A nanobody against an archaeal acylphosphatase

The surface covered by the binder is a mostly helical patch on acylphosphatase from a Candidatus Woesearchaeota archaeon. Two helical stretches, separated in sequence, contribute a mix of charged and nonpolar side chains, and the first few residues of the chain complete the patch.

Target sequence: MKTEKTVKILVKGKVQGVFFRANVRKKALELGLVGYAKNLENGDVEVVAQGGGAAILALEDFIRSSPGASAVEEMSRMEHAGAFSSFDAY

Starting nanobody (VHH) sequence: QVQLVETGGGLVQPGGSLRLSCTASGFTLSGNVLTWYRQAPGKQRELVAVIAYDSSRKNYTDSVRGRFTISRDNTKNMVYLQMNSLKPEDTAVYYCNVVTSSSWGQGTQVTVSS

The predicted pose of the binder on its target:
């Protein structure tokens, strides 16, 4: 059974200016996910990920690990919708 | 030196079962999210299963759901993949990893053939 999902993850902490979006994009591509990681004006990063539930769980836990020089303090998750063909960083 | 070593592969007939093991050395698995990947000849490596650090969440790629089970034993510093109802398309080299690593061990070969 196909279980493709789309989630939006709001990531708070020291997550801009520390290569966070690039690290997230690289891991997402390894996991076969599409979507994006986008810097928000308030200093947060918005991550939208579309794909299989196992890959999304793995990406969420990767983010929680504070990749690179980032310091992730809080994550919030919601269901989302959209159509994507790649994983981009904005 | 940090290493993950996969064992338990072999040749099995369709419908058979295998249990793969993964042992960590140089670090502890507790606190880490564990994954199994596989790579069939001529294919890209693909995620098969993931398990949270406390086993509270597990998930699988669709092609193995209901047939494979990931588990962990933090006291033995091991992660496992129980593979039931094996099919020829499950033939691959299987790798375990922590979610934060992009470095891979040698893997263990699983061959499903009559």

All structures and changes in binding described here come from computation, not experiment. Residues are numbered sequentially along each chain, without an antibody numbering scheme. Each candidate makes one or more swaps in the template, meaning the best design so far, and is compared with it. The first template is the starting nanobody, which cannot be placed on the target with confidence.

The first candidate combines L29I in CDR1 with Y53A and K58F in CDR2, and it is a better predicted binder. The nanobody now has a defined placement, yet none of the new residues keeps a steady contact with the target, so the contacts do not explain the gain. An indirect effect on loop shape is possible, but no single swap can take the credit. All three are carried forward as the new template.

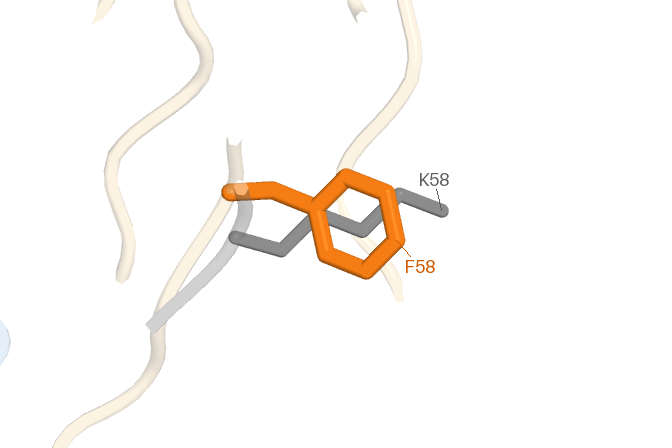
The K58F swap, with the old side chain in gray and the new one in orange; target residues, blue in the close-ups, are too distant to be drawn here. These views use one predicted model apiece and draw its polar contacts as dashes; the text goes by what most predictions agree on, which may be fewer bonds.

With V33I in CDR1, the modelled interaction gets weaker. The binder's Val33 rests against Asp61 of the target, whereas the isoleucine version has no reliable placement. Isoleucine is just one carbon larger, which suggests that there is little room for extra nonpolar bulk beside this carboxylate. The template keeps valine.

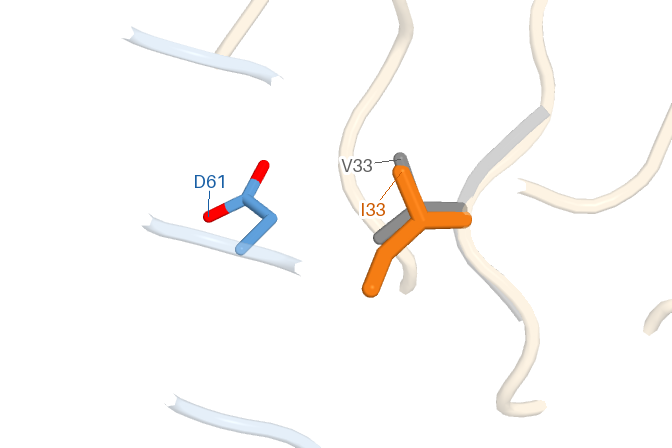
The V33I swap beside target Asp61.

R57M, in CDR2, is predicted to be strongly deleterious. In the template, binder Arg57 lies against target Leu57 and forms a salt bridge with target Asp61, although it also comes near the positive charge of target Arg64. Methionine is long and flexible but uncharged, and with it the complex is no longer modelled with confidence. Losing the salt bridge apparently costs far more than any relief from repulsion returns, and arginine stays.

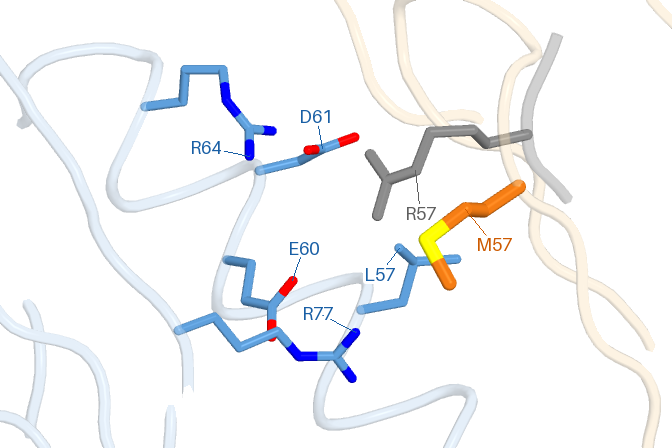
The R57M swap with target Leu57, Glu60, Asp61, Arg64 and Arg77.

The candidate carrying A52G in CDR2 is predicted to bind more tightly. Binder Ala52 has no lasting contact with the target, and Gly52 only grazes target Asp61. So faint a contact is unlikely to account for the gain alone. Removing the methyl group and freeing the backbone may let the loop settle more comfortably against the helix. This candidate becomes the template.

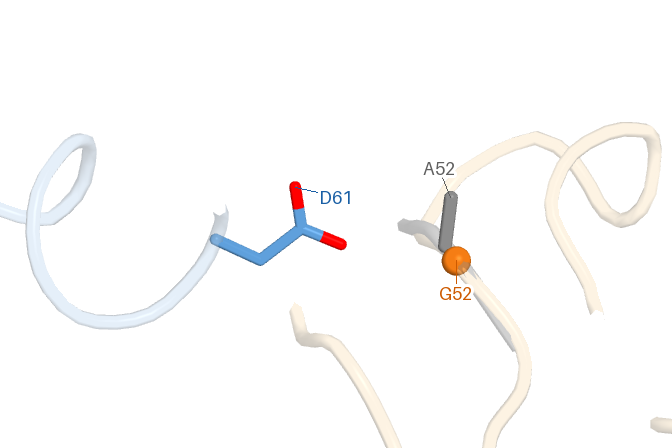
The A52G swap near target Asp61.

V99L, in CDR3, is predicted to be neutral. Binder Val99 makes a backbone hydrogen bond to target Lys27 and sits against target Ala58 and Phe62. Leucine keeps these contacts and also reaches target Asp61. Elsewhere, however, binder Val50 loses its contact with target Ala54, and binder Ser102 loses its hydrogen bond to target Glu30. The gain and the losses seem to cancel, and the template is unchanged.

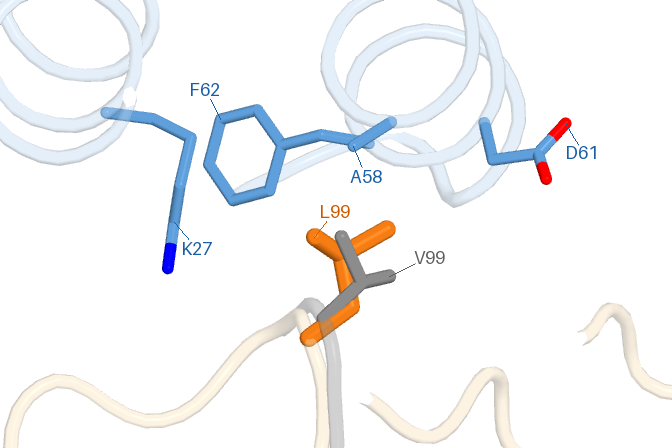
The V99L swap among target Lys27, Ala58, Asp61 and Phe62.

After S30R in CDR1, the modelled interaction is about as strong as before. Neither serine nor the much longer arginine holds a contact with the target from this position. A new charge with no partner has little to offer an interface, and the swap is not kept.

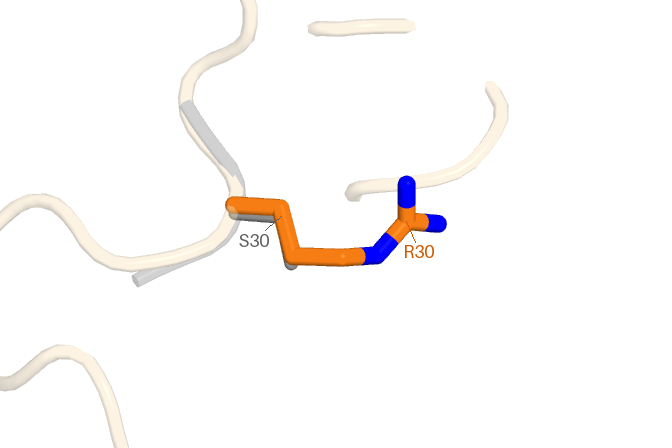
The S30R swap, with no target residue near enough to show.

The CDR3 swap S101D scores about level with the template. Binder Ser101 makes a backbone hydrogen bond to target Lys27, and aspartate makes the same one. An acid near a lysine might be expected to add a salt bridge, but none appears. Because the bond involves the backbone, the change of side chain plausibly matters little. Serine stays.

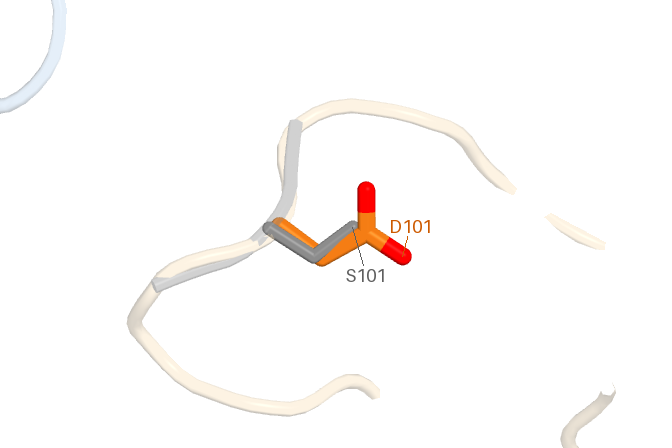
The S101D swap, with no target residue within drawing range.

Three swaps come together next, N32L in CDR1, F58H in CDR2 and S102T in CDR3, and they give a poorer predicted binder. Binder position 32 has no steady target contact either way, and His58 brushes target Leu57 as lightly as Phe58 does. Thr102 lacks the hydrogen bond that Ser102 makes to target Glu30, and the neighbouring Ser101 loses its backbone bond to target Lys27. Binder Arg57 does gain some packing against target Asp61. The loosened CDR3 is a likely cause of the decline, though these swaps are not separated, and none is kept.

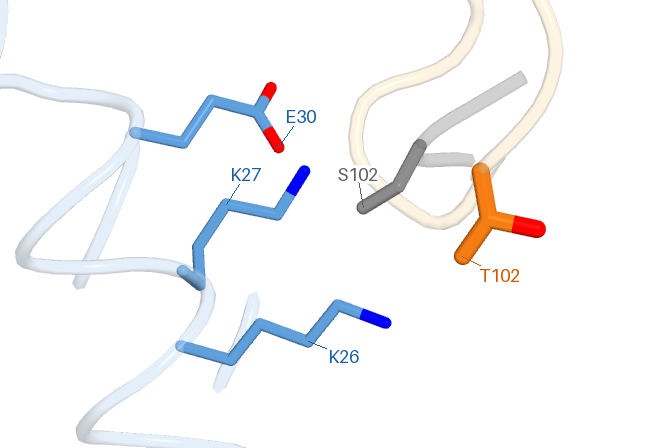
The S102T swap with target Lys26, Lys27 and Glu30.

With R57K, the nanobody is predicted to bind more weakly. In the current template, Arg57 forms salt bridges with both Glu60 and Asp61 of the target. Lysine makes neither, but still sits near the like charge of target Arg64. Positive charge alone therefore seems insufficient: the longer reach and broad guanidinium group of arginine are probably what engage these acids. The template retains Arg57.

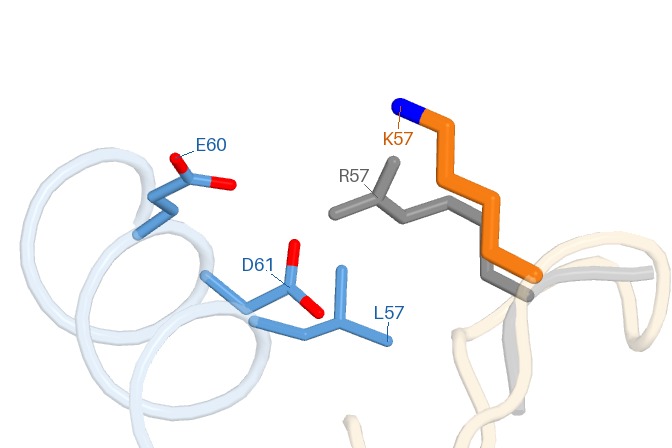
The R57K swap facing target Leu57, Glu60 and Asp61.

A candidate with N59D in CDR2 and both V99M and S101P in CDR3 is inferior by the score. Binder Asp59 keeps the contact with target Ala54 and adds a hydrogen bond to its backbone. Binder Met99 lies against target Lys27, Ala58 and Phe62, but the backbone bonds to Lys27 from positions 99 and 101 are both gone, as is the bond from binder Ser102 to target Glu30. Proline restricts the backbone and could be distorting CDR3, although its effect is not isolated. The set is dropped.

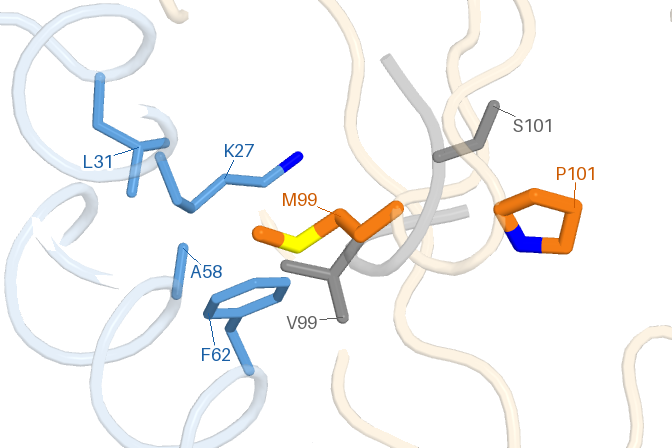
The V99M and S101P swaps with target Lys27, Leu31, Ala58 and Phe62.

N59Q on its own is predicted to be deleterious. Both asparagine and glutamine rest against target Ala54, so the contacts offer no explanation. The longer amide may simply fit less well this close to the helix. Asn59 remains in the template.

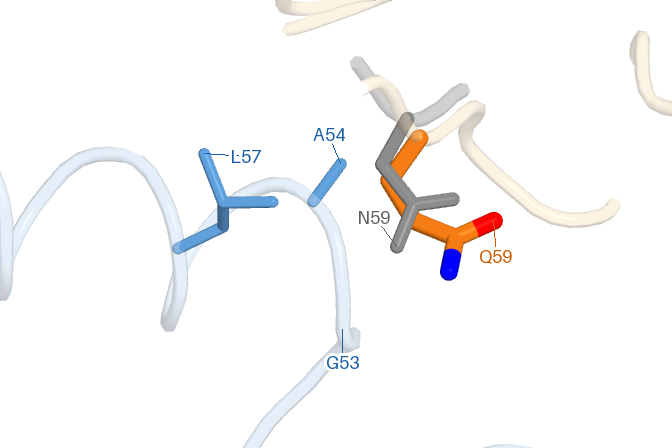
The N59Q swap beside target Gly53, Ala54 and Leu57.

R57Y makes the modelled interaction much weaker. The arginine that bridges to target Glu60 and Asp61 gives way to a neutral aromatic ring, and the nanobody's placement becomes uncertain. Taken with methionine and lysine, this suggests an order at binder position 57: arginine fits best, the other cation is poorer, and the uncharged replacements are far poorer. The swap is discarded.

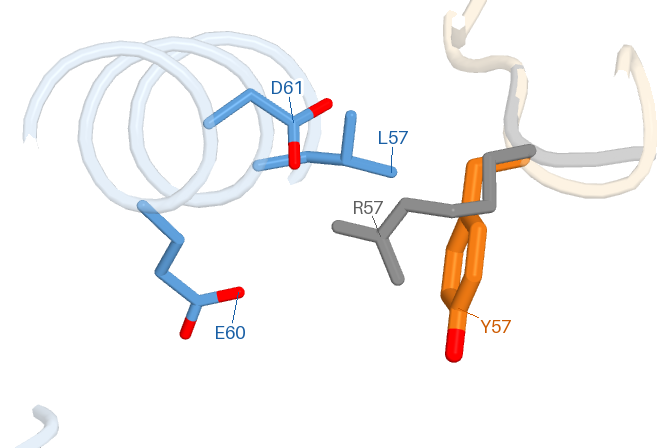
The R57Y variant laid onto the template's pose, with target Leu57, Glu60 and Asp61.

The candidate with V33T in CDR1 is a far better predicted binder. Threonine has nearly the shape of valine, with a hydroxyl in place of one methyl group. It keeps the packing against target Asp61 and adds a hydrogen bond to that residue. Giving the carboxylate a polar partner without adding bulk is the likely reason, which also fits the poorer result with isoleucine. Binder Arg57 gives up its salt bridge to target Glu60 but keeps the one to Asp61, hinting that Asp61 is the more important acid. This candidate is the new template.

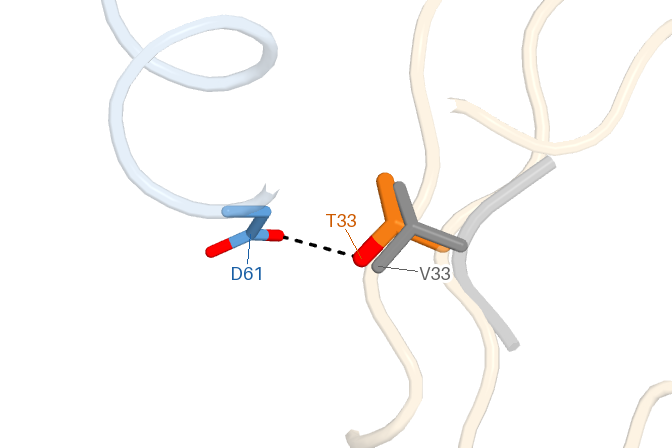
The V33T swap beside target Asp61.

Combining N59D, V99A and S101R gives a design that is predicted to bind more weakly. Binder Asp59 again adds a hydrogen bond to the backbone of target Ala54, while staying against target Gly53 and Ala54. Both CDR3 positions keep their backbone bonds to target Lys27, but Ala99 no longer reaches target Ala58, Asp61 or Phe62. That lost packing is the most visible explanation, although the two new charges could also contribute. The template stays as it is.

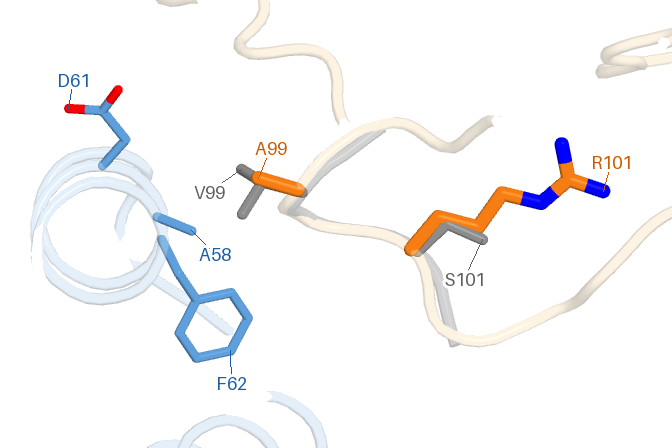
The V99A and S101R swaps with target Ala58, Asp61 and Phe62.

V99I leaves predicted binding essentially unchanged. Isoleucine preserves the backbone bond to target Lys27 and the contacts with target Ala58 and Phe62, while the contact with target Asp61 drops away. As with leucine, a somewhat larger aliphatic side chain seems to cover this nonpolar spot about as well as valine, which is retained.

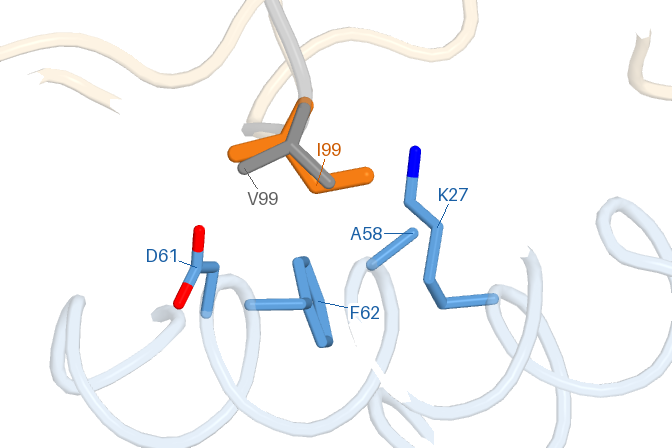
The V99I swap among target Lys27, Ala58, Asp61 and Phe62.

For S101G, the predicted effect is neutral. The backbone hydrogen bond to target Lys27 survives with no side chain at all. Together with the aspartate result, this supports the view that binder position 101 contributes mainly through its backbone. The template keeps serine.

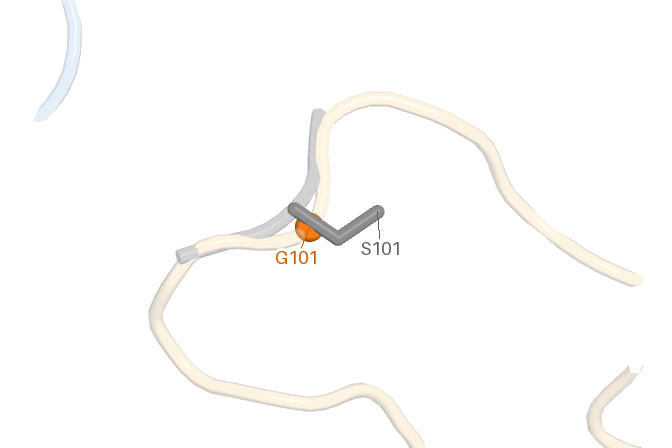
The S101G swap, with no target residue close enough to appear.

With T33N, V50R and V99K, one swap in each CDR, the candidate is far inferior by the score. In the template, Thr33 hydrogen bonds to target Asp61, Val50 covers target Ala54, Leu57 and Ala58, and Val99 meets target Ala58, Asp61 and Phe62. The variant has no dependable placement, so its contacts cannot be read. Long cations plausibly suit the two valine sites badly, and asparagine may not reproduce the threonine bond, but the blame cannot be divided among them. None is carried forward.

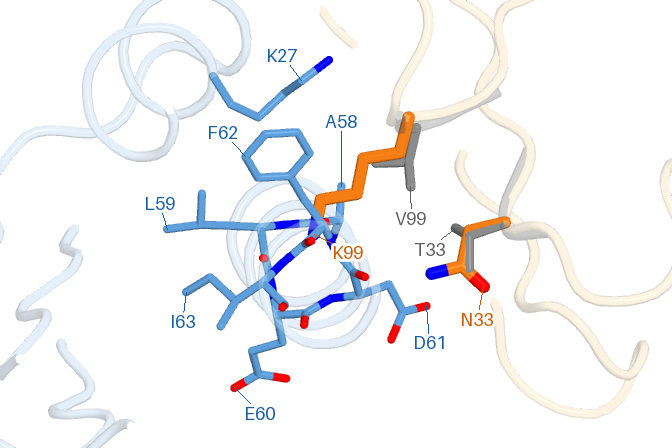
The V99K and T33N swaps laid onto the template's pose, with target Lys27 and the stretch from Ala58 to Ile63.

T33S, V50I and F58Y together yield a poorer predicted binder. Each new residue keeps its predecessor's contacts: Ser33 touches and hydrogen bonds to target Asp61, Ile50 covers target Ala54, Leu57 and Ala58, and Tyr58 skims target Leu57. Elsewhere, binder Arg57 regains its salt bridge with target Glu60, while Leu47 in the binder's framework parts from target Leu31. These changes may reflect a small shift in how the nanobody sits, which cannot be traced to any one swap. The template is unchanged.

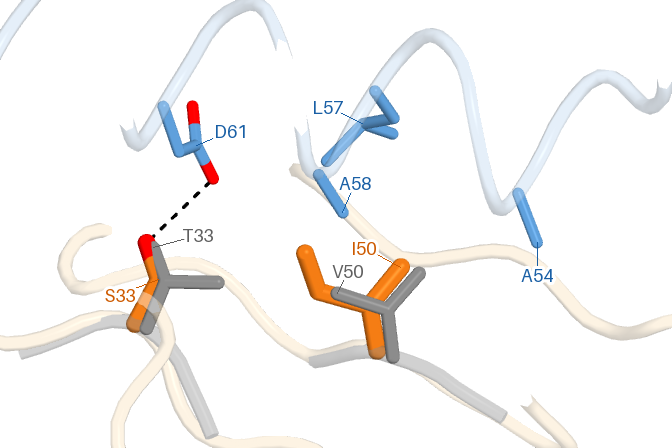
The V50I and T33S swaps with target Ala54, Leu57, Ala58 and Asp61.

F58K restores the starting residue at binder position 58, and the modelled interaction stays about the same. Lysine, like phenylalanine, makes only glancing contact with target Leu57. The aromatic ring thus appears dispensable in this background. That hints that the first candidate's gain owes more to L29I or Y53A, though neither is tested alone. Phe58 stays in the template.

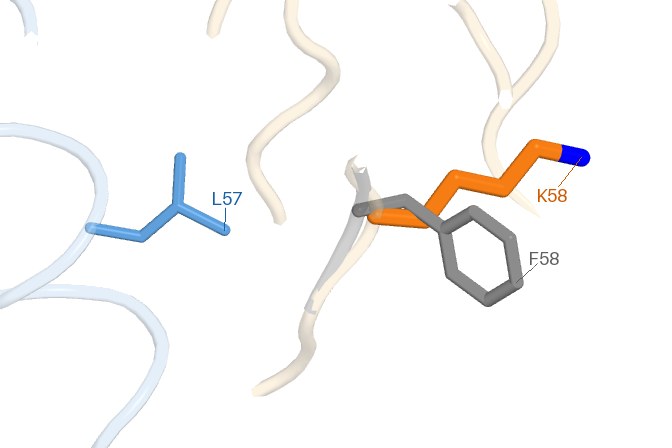
The F58K swap near target Leu57.

The best design overall is the template established by V33T, which carries L29I, V33T, A52G, Y53A and K58F. It is a far better predicted binder than the starting nanobody, and its interface is modelled with confidence.

Final sequence: QVQLVETGGGLVQPGGSLRLSCTASGFTISGNTLTWYRQAPGKQRELVAVIGADSSRFNYTDSVRGRFTISRDNTKNMVYLQMNSLKPEDTAVYYCNVVTSSSWGQGTQVTVSS

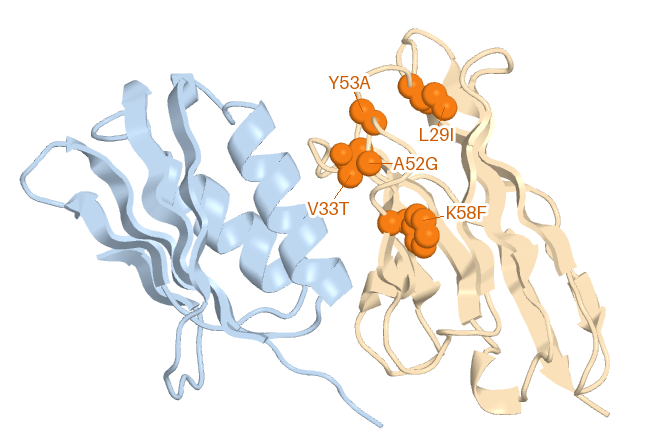
The whole final complex, with the target in pale blue, the binder in pale orange and the side chains that differ from the start as orange spheres.

The predictions favor, above all, a binder that supplies polar partners for target Asp61. Threonine at binder position 33 provides a compact hydrogen bond donor, and arginine at 57 provides a salt bridge. Close by, glycine is preferred to alanine at binder position 52.

On the nonpolar part of the site, the predictions favor medium-sized aliphatic side chains. Binder Val50 covers target Ala54, Leu57 and Ala58, and valine, leucine or isoleucine at binder position 99 covers target Ala58 and Phe62. Asparagine at binder position 59 fits against target Gly53 and Ala54, while CDR3 holds target Lys27 through backbone hydrogen bonds from positions 99 and 101. The framework also takes part, although no swap tests it: Tyr37 and Trp104 meet target Glu30, Leu47 lies on target Leu31, Ala54 and Ala55, and Asp62 bonds to the backbone of target Thr3.

The single swaps predicted to be harmful are isoleucine at binder position 33, glutamine at 59 and every replacement tried for Arg57. Combined swaps also argue, less directly, against long cations at 50 and 99, alanine at 99 and proline at 101. There appears to be more freedom at binder positions 30 and 58, and at 101 for aspartate or glycine, where the single swaps tried leave predicted binding about the same.